The target is a CheW-like domain-containing protein from Halieaceae.

Target sequence: MTNRAGYPCIALPCSASRLWLIPQICLGEIVTLATAQELPPAQIFWRGELVPVVDFGAGEQAGWRDSRTGSGLVAVILGQEGQSCRFWGLALRGAGLGVVTLAGAEPEDLPEALQDYACAAFRLHDTVYQIPDLAAVQRAIGEGILVSPEAAHGHQLEQ

Starting binder sequence: SSAELLQRYIENNRRMRREDVEELLEEVEEELEEDADSPLGRLLRLVFVDPFRYLIDVYFDERDR

The predicted pose of the binder on its target:
Amino acid sequence: MTNRAGYPCIALPCSASRLWLIPQICLGEIVTLATAQELPPAQIFWRGELVPVVDFGAGEQAGWRDSRTGSGLVAVILGQEGQSCRFWGLALRGAGLGVVTLAGAEPEDLPEALQDYACAAFRLHDTVYQIPDLAAVQRAIGEGILVSPEAAHGHQLEQ
Amino acid sequence: SSAELLQRYIENNRRMRREDVEELLEEVEEELEEDADSPLGRLLRLVFVDPFRYLIDVYFDERDR
Repeated sequence: MTNRAGYPCIALPCSASRLWLIPQICLGEIVTLATAQELPPAQIFWRGELVPVVDFGAGEQAGWRDSRTGSGLVAVILGQEGQSCRFWGLALRGAGLGVVTLAGAEPEDLPEALQDYACAAFRLHDTVYQIPDLAAVQRAIGEGILVSPEAAHGHQLEQ
Repeated sequence: SSAELLQRYIENNRRMRREDVEELLEEVEEELEEDADSPLGRLLRLVFVDPFRYLIDVYFDERDR
């Protein structure tokens, strides 16, 4: 019996309809940004580096910024070495941020709910989670696909 | 707030030694030997096994920084 494992995961709300499930080892920090801006920044400074920020909820009605606190959240995700960005940020929007434990769970594989940048989707505790393909996300950032032009290797940005 | 509680949870887990994390991976792999084709087994592989193999060095380097 693996009493100590529990298999805890972090649930990250990327948007109103996209809730990721990752292991804690992938998460460097949850950063709280005090700001008047309704949109997340294209990049943030984290531990001496500029880190690009991905916003899957761009264009949604609800803003990224929490009006009650005057701040928005960015999860810093650790990436594989040798890629174009060693770290990257995920703008957190919506509900569901927290710890989810997998021990004793009865997840339901839900392939019809699969979204882009995910390798699987599961229902767990009546909530649908995407299991992100983190390497694919990191590659897309390096190719300038997922981030704002300024954040995506974008010293050649037009404006 | 839930972000503050989660960050505290993450910081408390930074007390884990590399050996403890590797032991967790071994426990997951043992679970997979018993039940790899189940939804739980597939979920454990996707969440823990695939990311751990190339991120464990990055994680401990950042923690110790």

All structures and binding outcomes here came from a model's predictions, and none was measured in an experiment.

The first variant changed the binder's Y to V at position 59 and E to Q at position 62, and was predicted to bind far worse than the starting design. In the binder's third helix, Y59 had rested against target I25 and L78, while E62 had formed salt bridges with target R47 and R86. The edits removed an aromatic ring and a charge together, and the model could not place the variant reliably, so their separate costs were unclear.

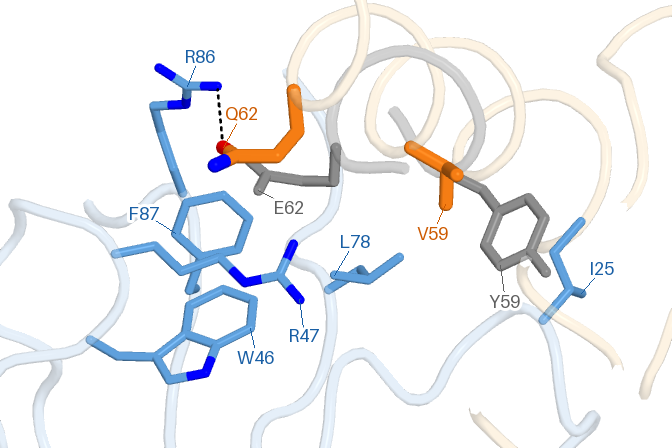
The edits Y to V at position 59 and E to Q at position 62 near target I25, R47, L78 and R86, with old side chains gray, new ones orange and target residues blue. Only one of the repeated predictions is pictured each time, with dashes for its possible hydrogen bonds; a bond that most other predictions lack is treated as absent in the text.

Changing R to T at position 14 and R to E at position 65 lowered predicted affinity relative to the start. Binder R14 had sat near target R47, and binder R65 near target R86, so removing these like charges might have been expected to help. R65 had also hydrogen-bonded to the backbone of target R47, a bond glutamate's side chain is unlikely to replace. No dependable complex emerged to test that explanation.

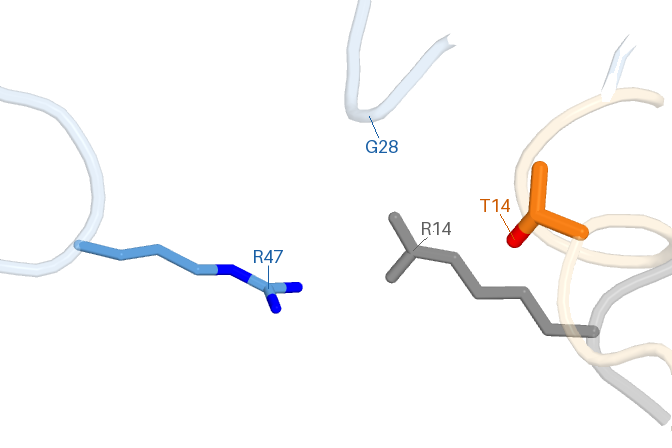
R to T at position 14 near target G28 and R47, with the variant laid onto the earlier design's pose.

A variant with F to L at position 52 and Y to S at position 59 also ranked lower than the start. Binder F52 had touched target P23 and I25, and Y59 had covered I25 and L78. Serine probably left that nonpolar patch poorly covered, although the variant's position on the target was uncertain and the leucine could have contributed.

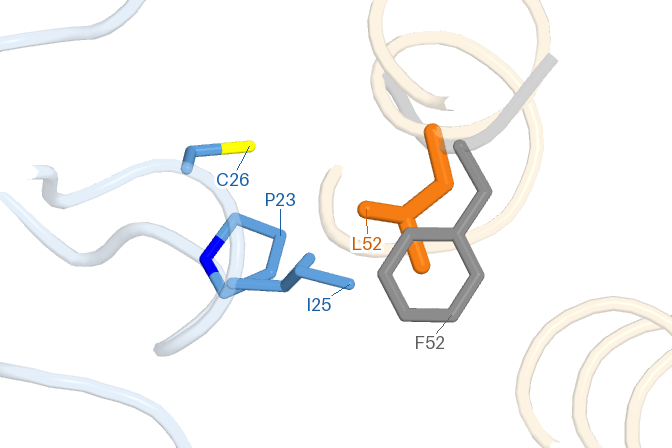
F to L at position 52 beside target P23, I25 and C26.

The edits V to I at position 28, L to E at position 40 and L to E at position 43 were together predicted to diminish binding. Binder V28 had touched target Y7, L40 had met P107, and L43 had nestled among L102, P107, F122 and I131. Burying a carboxylate among such nonpolar groups is costly, making E43 a plausible cause, but the model found no convincing arrangement. The starting design remained the best so far.

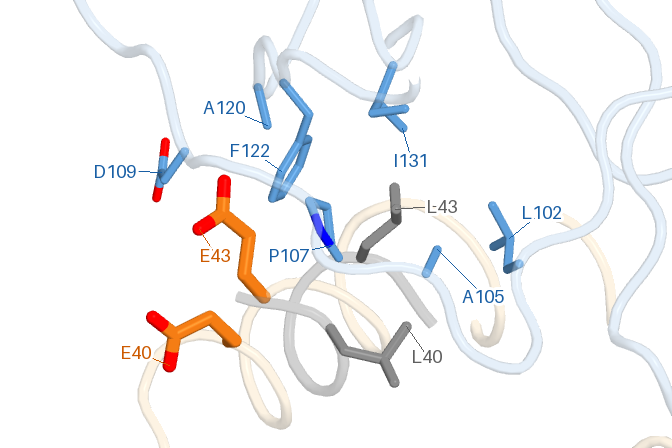
L to E at positions 40 and 43 near target L102, P107, F122 and I131, with the variant laid onto the earlier design's pose.

Changing F to I at position 52 and L to V at position 55 was predicted to boost binding greatly. Binder I52 kept the contacts with target P23 and I25, while V55 retained C26 and G79 and added I25 and L78. Further along the interface, binder L43 reached target L124, and binder V47 reached C9 and L21. The smaller side chains may have let the third helix settle more closely. Both edits were carried forward in the best design so far.

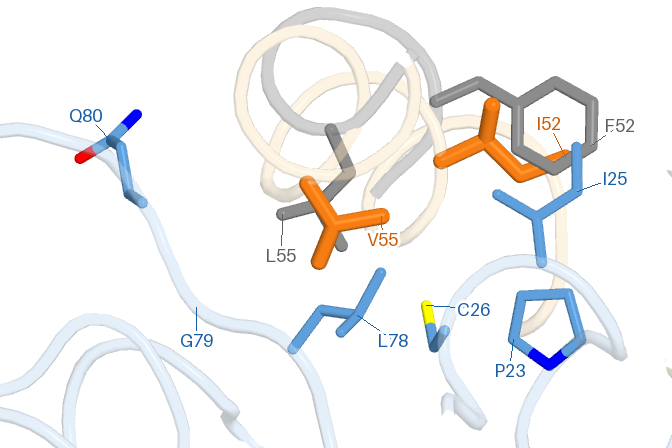
F to I at position 52 and L to V at position 55 among target P23, I25, C26, L78 and G79.

With L to F at position 40, V to F at position 47 and V to A at position 58, predicted affinity was much lower than for the best design so far. Binder F40 still touched target P107. F47 kept target I131 but traded C9 and L21 for C119, suggesting that the ring did not fit where valine had. A58 lost valine's hold on target G79, Q80, E81 and F87.

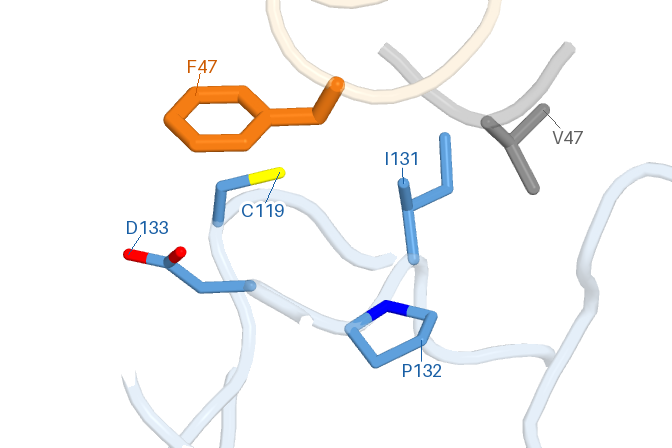
V to F at position 47 near target C119 and I131, with the old binder laid onto the new pose.

The pair Q to N at position 7 and V to L at position 47 was predicted to be helpful. In the first helix, binder N7 preserved the hydrogen bond to the backbone of target I30 and leaned against that residue instead of E29. Binder L47 kept target C9, L21 and I131 and extended to I22 and L102, apparently filling this hydrophobic pocket more fully. Both edits became part of the best design so far.

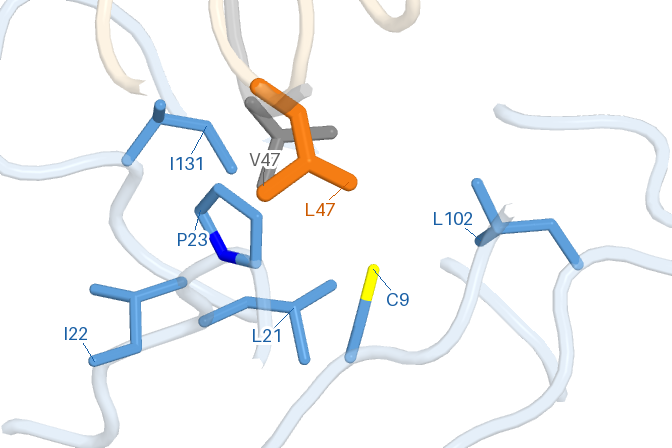
V to L at position 47 among target C9, L21, I22, L102 and I131.

Changing E to Q at position 31 and D to P at position 61 left predicted affinity about the same. Binder E31 had formed a salt bridge with target R4, and binder D61 had sat close to the like charge of target E81. Neither replacement made a lasting contact. A lost attraction and a relieved repulsion may have cancelled, or both may have mattered little. The edits were not kept.

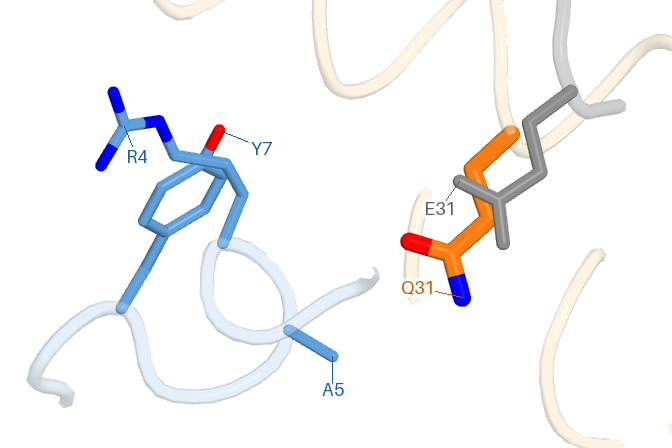
E to Q at position 31 near target R4, A5 and Y7.

The edits Y to L at position 54 and V to A at position 58 were predicted to be harmless, with no clear gain, and were not carried forward. Binder L54 still met target Q80, L134 and A135, but lost G79 and the hydrogen bond to Q138. A58 retained only target E81. Neither that bond nor the bulk of V58 seemed essential, which cast more suspicion on the phenylalanines in the earlier A58 variant.

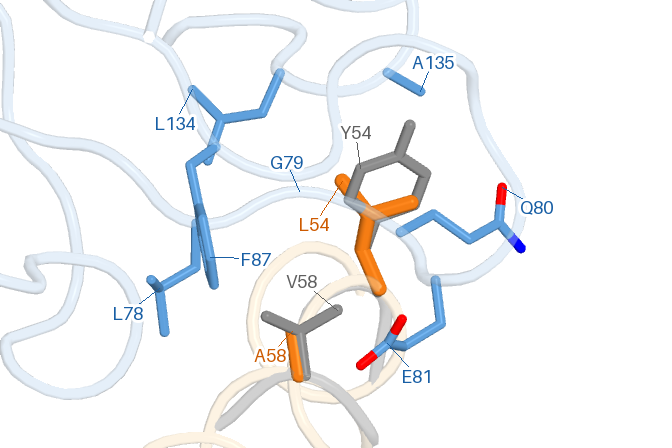
Y to L at position 54 and V to A at position 58 near target Q80, E81, F87, L134 and A135.

A variant with I to Y at position 52 and Y to Q at position 54 ranked far lower than the best design so far. Binder Y52 still touched target P23 and I25, though it restored bulk where an aromatic ring had earlier been removed. Q54 hydrogen-bonded to target Q80 but no longer reached G79, L134, A135 or Q138. A new polar bond may have been a poor trade for nonpolar coverage.

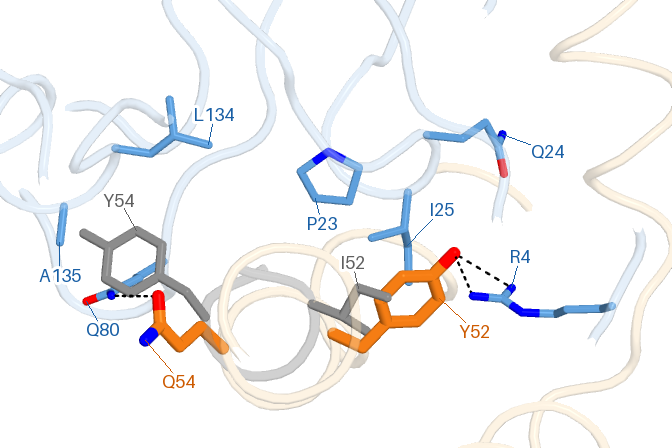
I to Y at position 52 and Y to Q at position 54 near target P23, I25, Q80, L134 and A135.

Changing L to Y at position 40, R to N at position 42 and L to Y at position 47 was predicted to be harmful. Binder Y40 stayed against target P107, but N42 gave up the salt bridge with target D109. Y47 kept target C9, L102 and I131 while losing L21 and I22. As with phenylalanine, the ring seemed a poor match for the pocket, although the lost charge pair could also have been responsible.

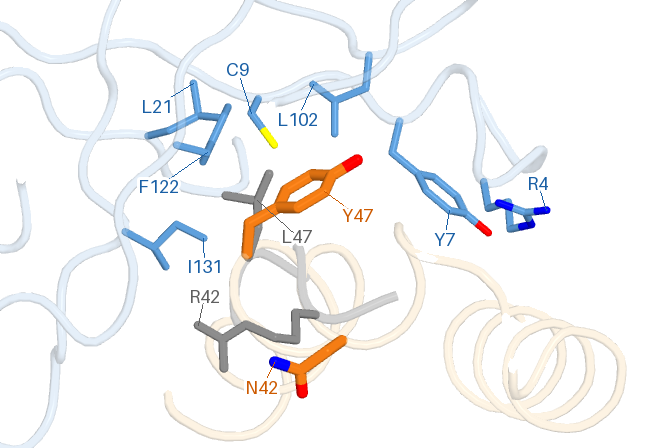
R to N at position 42 and L to Y at position 47 near target C9, L21, L102, F122 and I131.

Predicted affinity was lower with L to V at position 43 and L to F at position 44. Binder L43 had spanned target P107, F122, L124 and I131, whereas the shorter valine reached only F122. F44 made firmer contact with target L102, which leucine had only grazed, but this apparently did not make up for the emptier space next door.

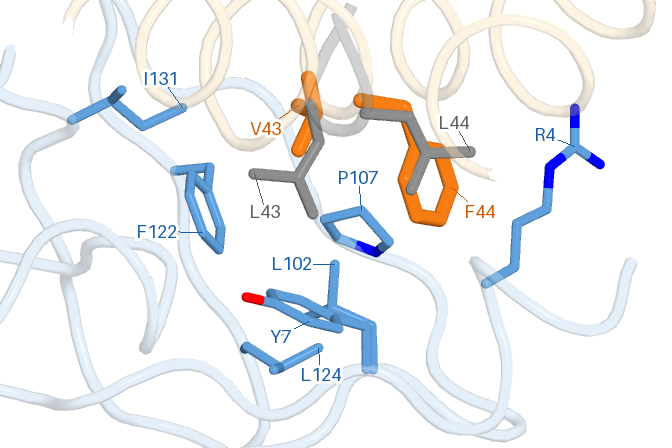
L to V at position 43 and L to F at position 44 near target L102, P107, F122, L124 and I131.

A variant combining L to M at position 40, Y to M at position 54 and E to D at position 62 was predicted to bind about as well as the best design so far, and was not kept. Binder M40 maintained contact with target P107. M54 covered target G79, Q80, L134 and A135 without bonding to Q138, again suggesting that nonpolar coverage was what counted. D62 kept the salt bridge with target R47 and lost the one with R86.

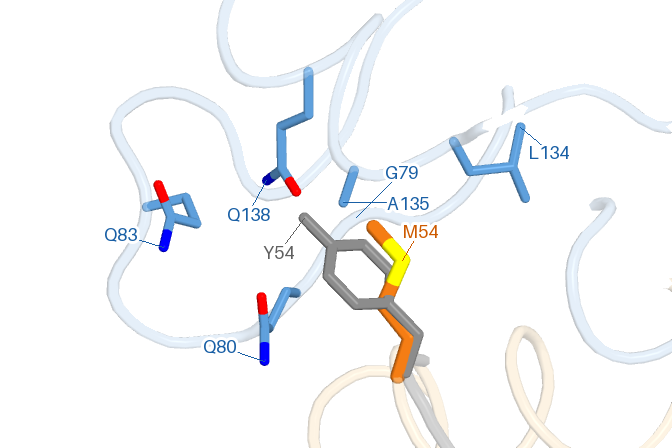
Y to M at position 54 among target G79, Q80, L134, A135 and Q138.

The edits R to K at position 14, L to M at position 43 and Y to E at position 59 were predicted to diminish binding sharply. Binder K14 remained near the positive charge of target R47 but lost arginine's hydrogen bond to the backbone of target G28. M43 gained target L102 at the expense of L124 and I131. E59 lost target I25 and put a charge beside L78, and the salt bridge from binder E62 to target R47 also disappeared. Any of the edits could have contributed.

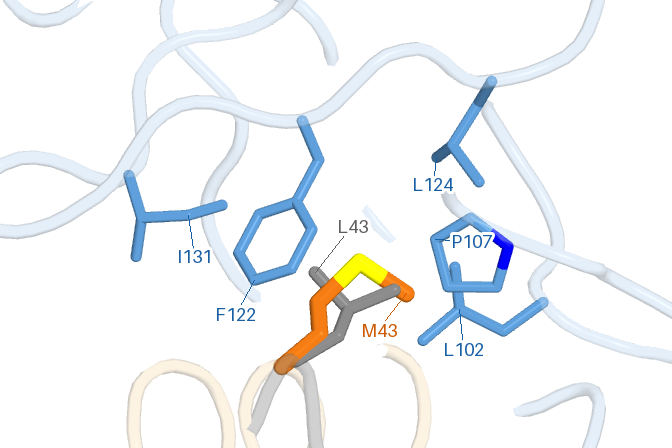
L to M at position 43 among target L102, P107, F122, L124 and I131.

With L to I at position 47 and Y to N at position 54, the binder was predicted to bind worse. Binder I47 held target C9, L21 and I22 but missed L102 and I131, perhaps because it branches closer to the backbone than leucine. N54 touched only target Q80, leaving L134 and A135 uncovered much as glutamine had.

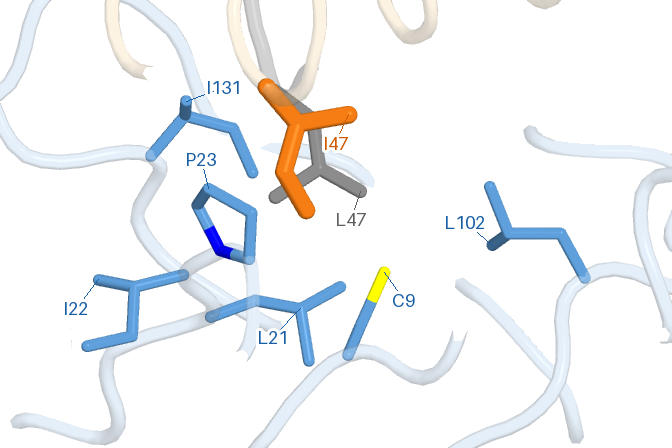
L to I at position 47 among target C9, L21, I22, L102 and I131.

Changing L to I at position 6, Y to L at position 9 and E to V at position 62 gave a much higher predicted affinity. Binder I6 added target I10 to its contacts with I30, L97 and G98, while L9 kept P8 and V99. Nearby, binder S2 gained a hydrogen bond to the backbone of target L97, and binder N13 gained one to Q24. V62 gave up its salt bridges, but lay against target W46 and F87 and bonded through its backbone to R47. Closer seating of the first helix and nonpolar contact at position 62 may both have helped. All three edits entered the best design so far.

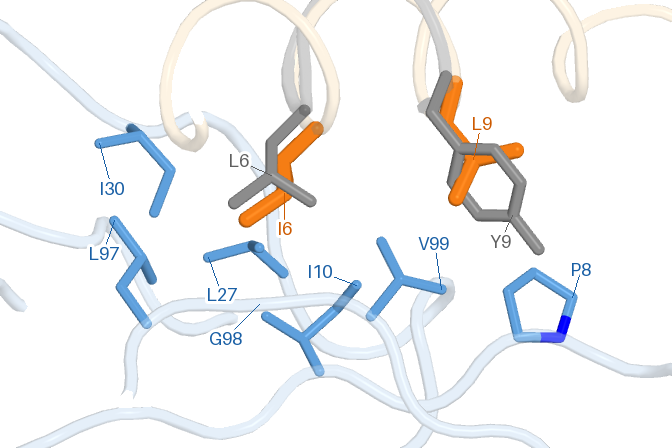
L to I at position 6 and Y to L at position 9 near target P8, I10, I30, L97, G98 and V99.

A variant with P to L at position 39 and Y to F at position 59 ranked lower than that design. Binder L39 added target E108 and D109 to its contact with P107, and F59 kept I25 and L78. These contacts did not explain the decline. Proline may have helped start the third helix, and elsewhere binder V62 lost target W46.

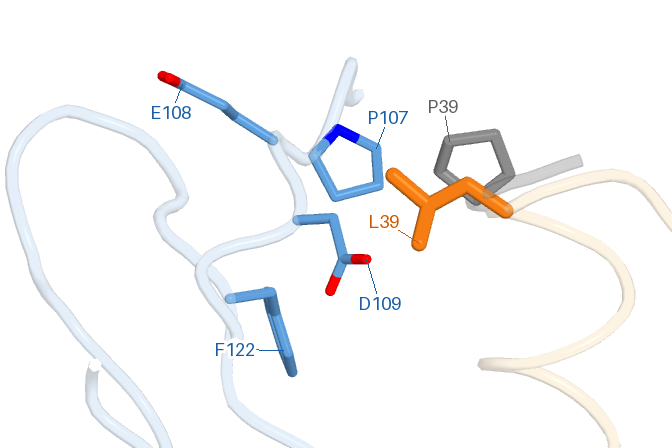
P to L at position 39 near target P107, E108, D109 and F122.

The edits A to I at position 3, I to N at position 10 and R to H at position 14 were predicted to be harmful. Binder I3 lost alanine's contacts with target I30 and L73, N10 exchanged Q24 and L27 for Y7, and H14 made no persistent contact. Binder S2 also came away from target L97, suggesting that the first helix had shifted out of place.

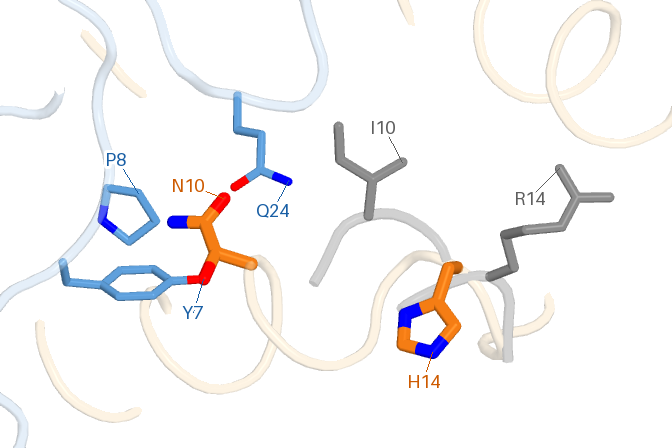
I to N at position 10 and R to H at position 14 near target Y7, P8 and Q24, with the old binder laid onto the new pose.

The best design overall carried I6, N7, L9, L47, I52, V55 and V62. It was predicted to bind far better than the start, with a confidently modelled interface.

Final binder sequence: SSAELINRLIENNRRMRREDVEELLEEVEEELEEDADSPLGRLLRLLFVDPIRYVIDVYFDVRDR

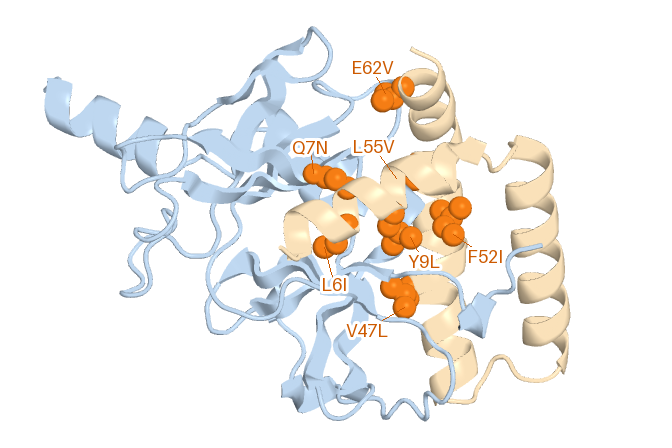
The final complex, with the target pale blue, the binder pale orange and side chains that differ from the start as orange spheres.

The predictions favored a largely hydrophobic interface with side chains of well-matched size, though edits always came in groups and individual preferences remained inferences. On the binder's third helix, they favored leucine at position 43 against target P107 and F122, leucine at 47 in the pocket of target C9, L21, I22 and I131, and compact I52 and V55 around target P23, I25 and C26. Position 54 accepted tyrosine, leucine or methionine over target L134 and A135. Position 59 did best as tyrosine against target I25 and L78, and position 62 suited valine beside target W46 and F87.

On the first helix, the favored residues were a small A3, aliphatic I6, L9 and I10, and asparagines at 7 and 13 bonding to the backbone of target I30 and to Q24. Binder R14, P39 and R42 seemed worth keeping, since every variant replacing them ranked lower. The predictions argued against aromatic rings at positions 47 and 52, a shortened or charged side chain at 43, polar amides at 54 and small or charged residues at 59. Salt bridges at positions 31 and 62 appeared dispensable.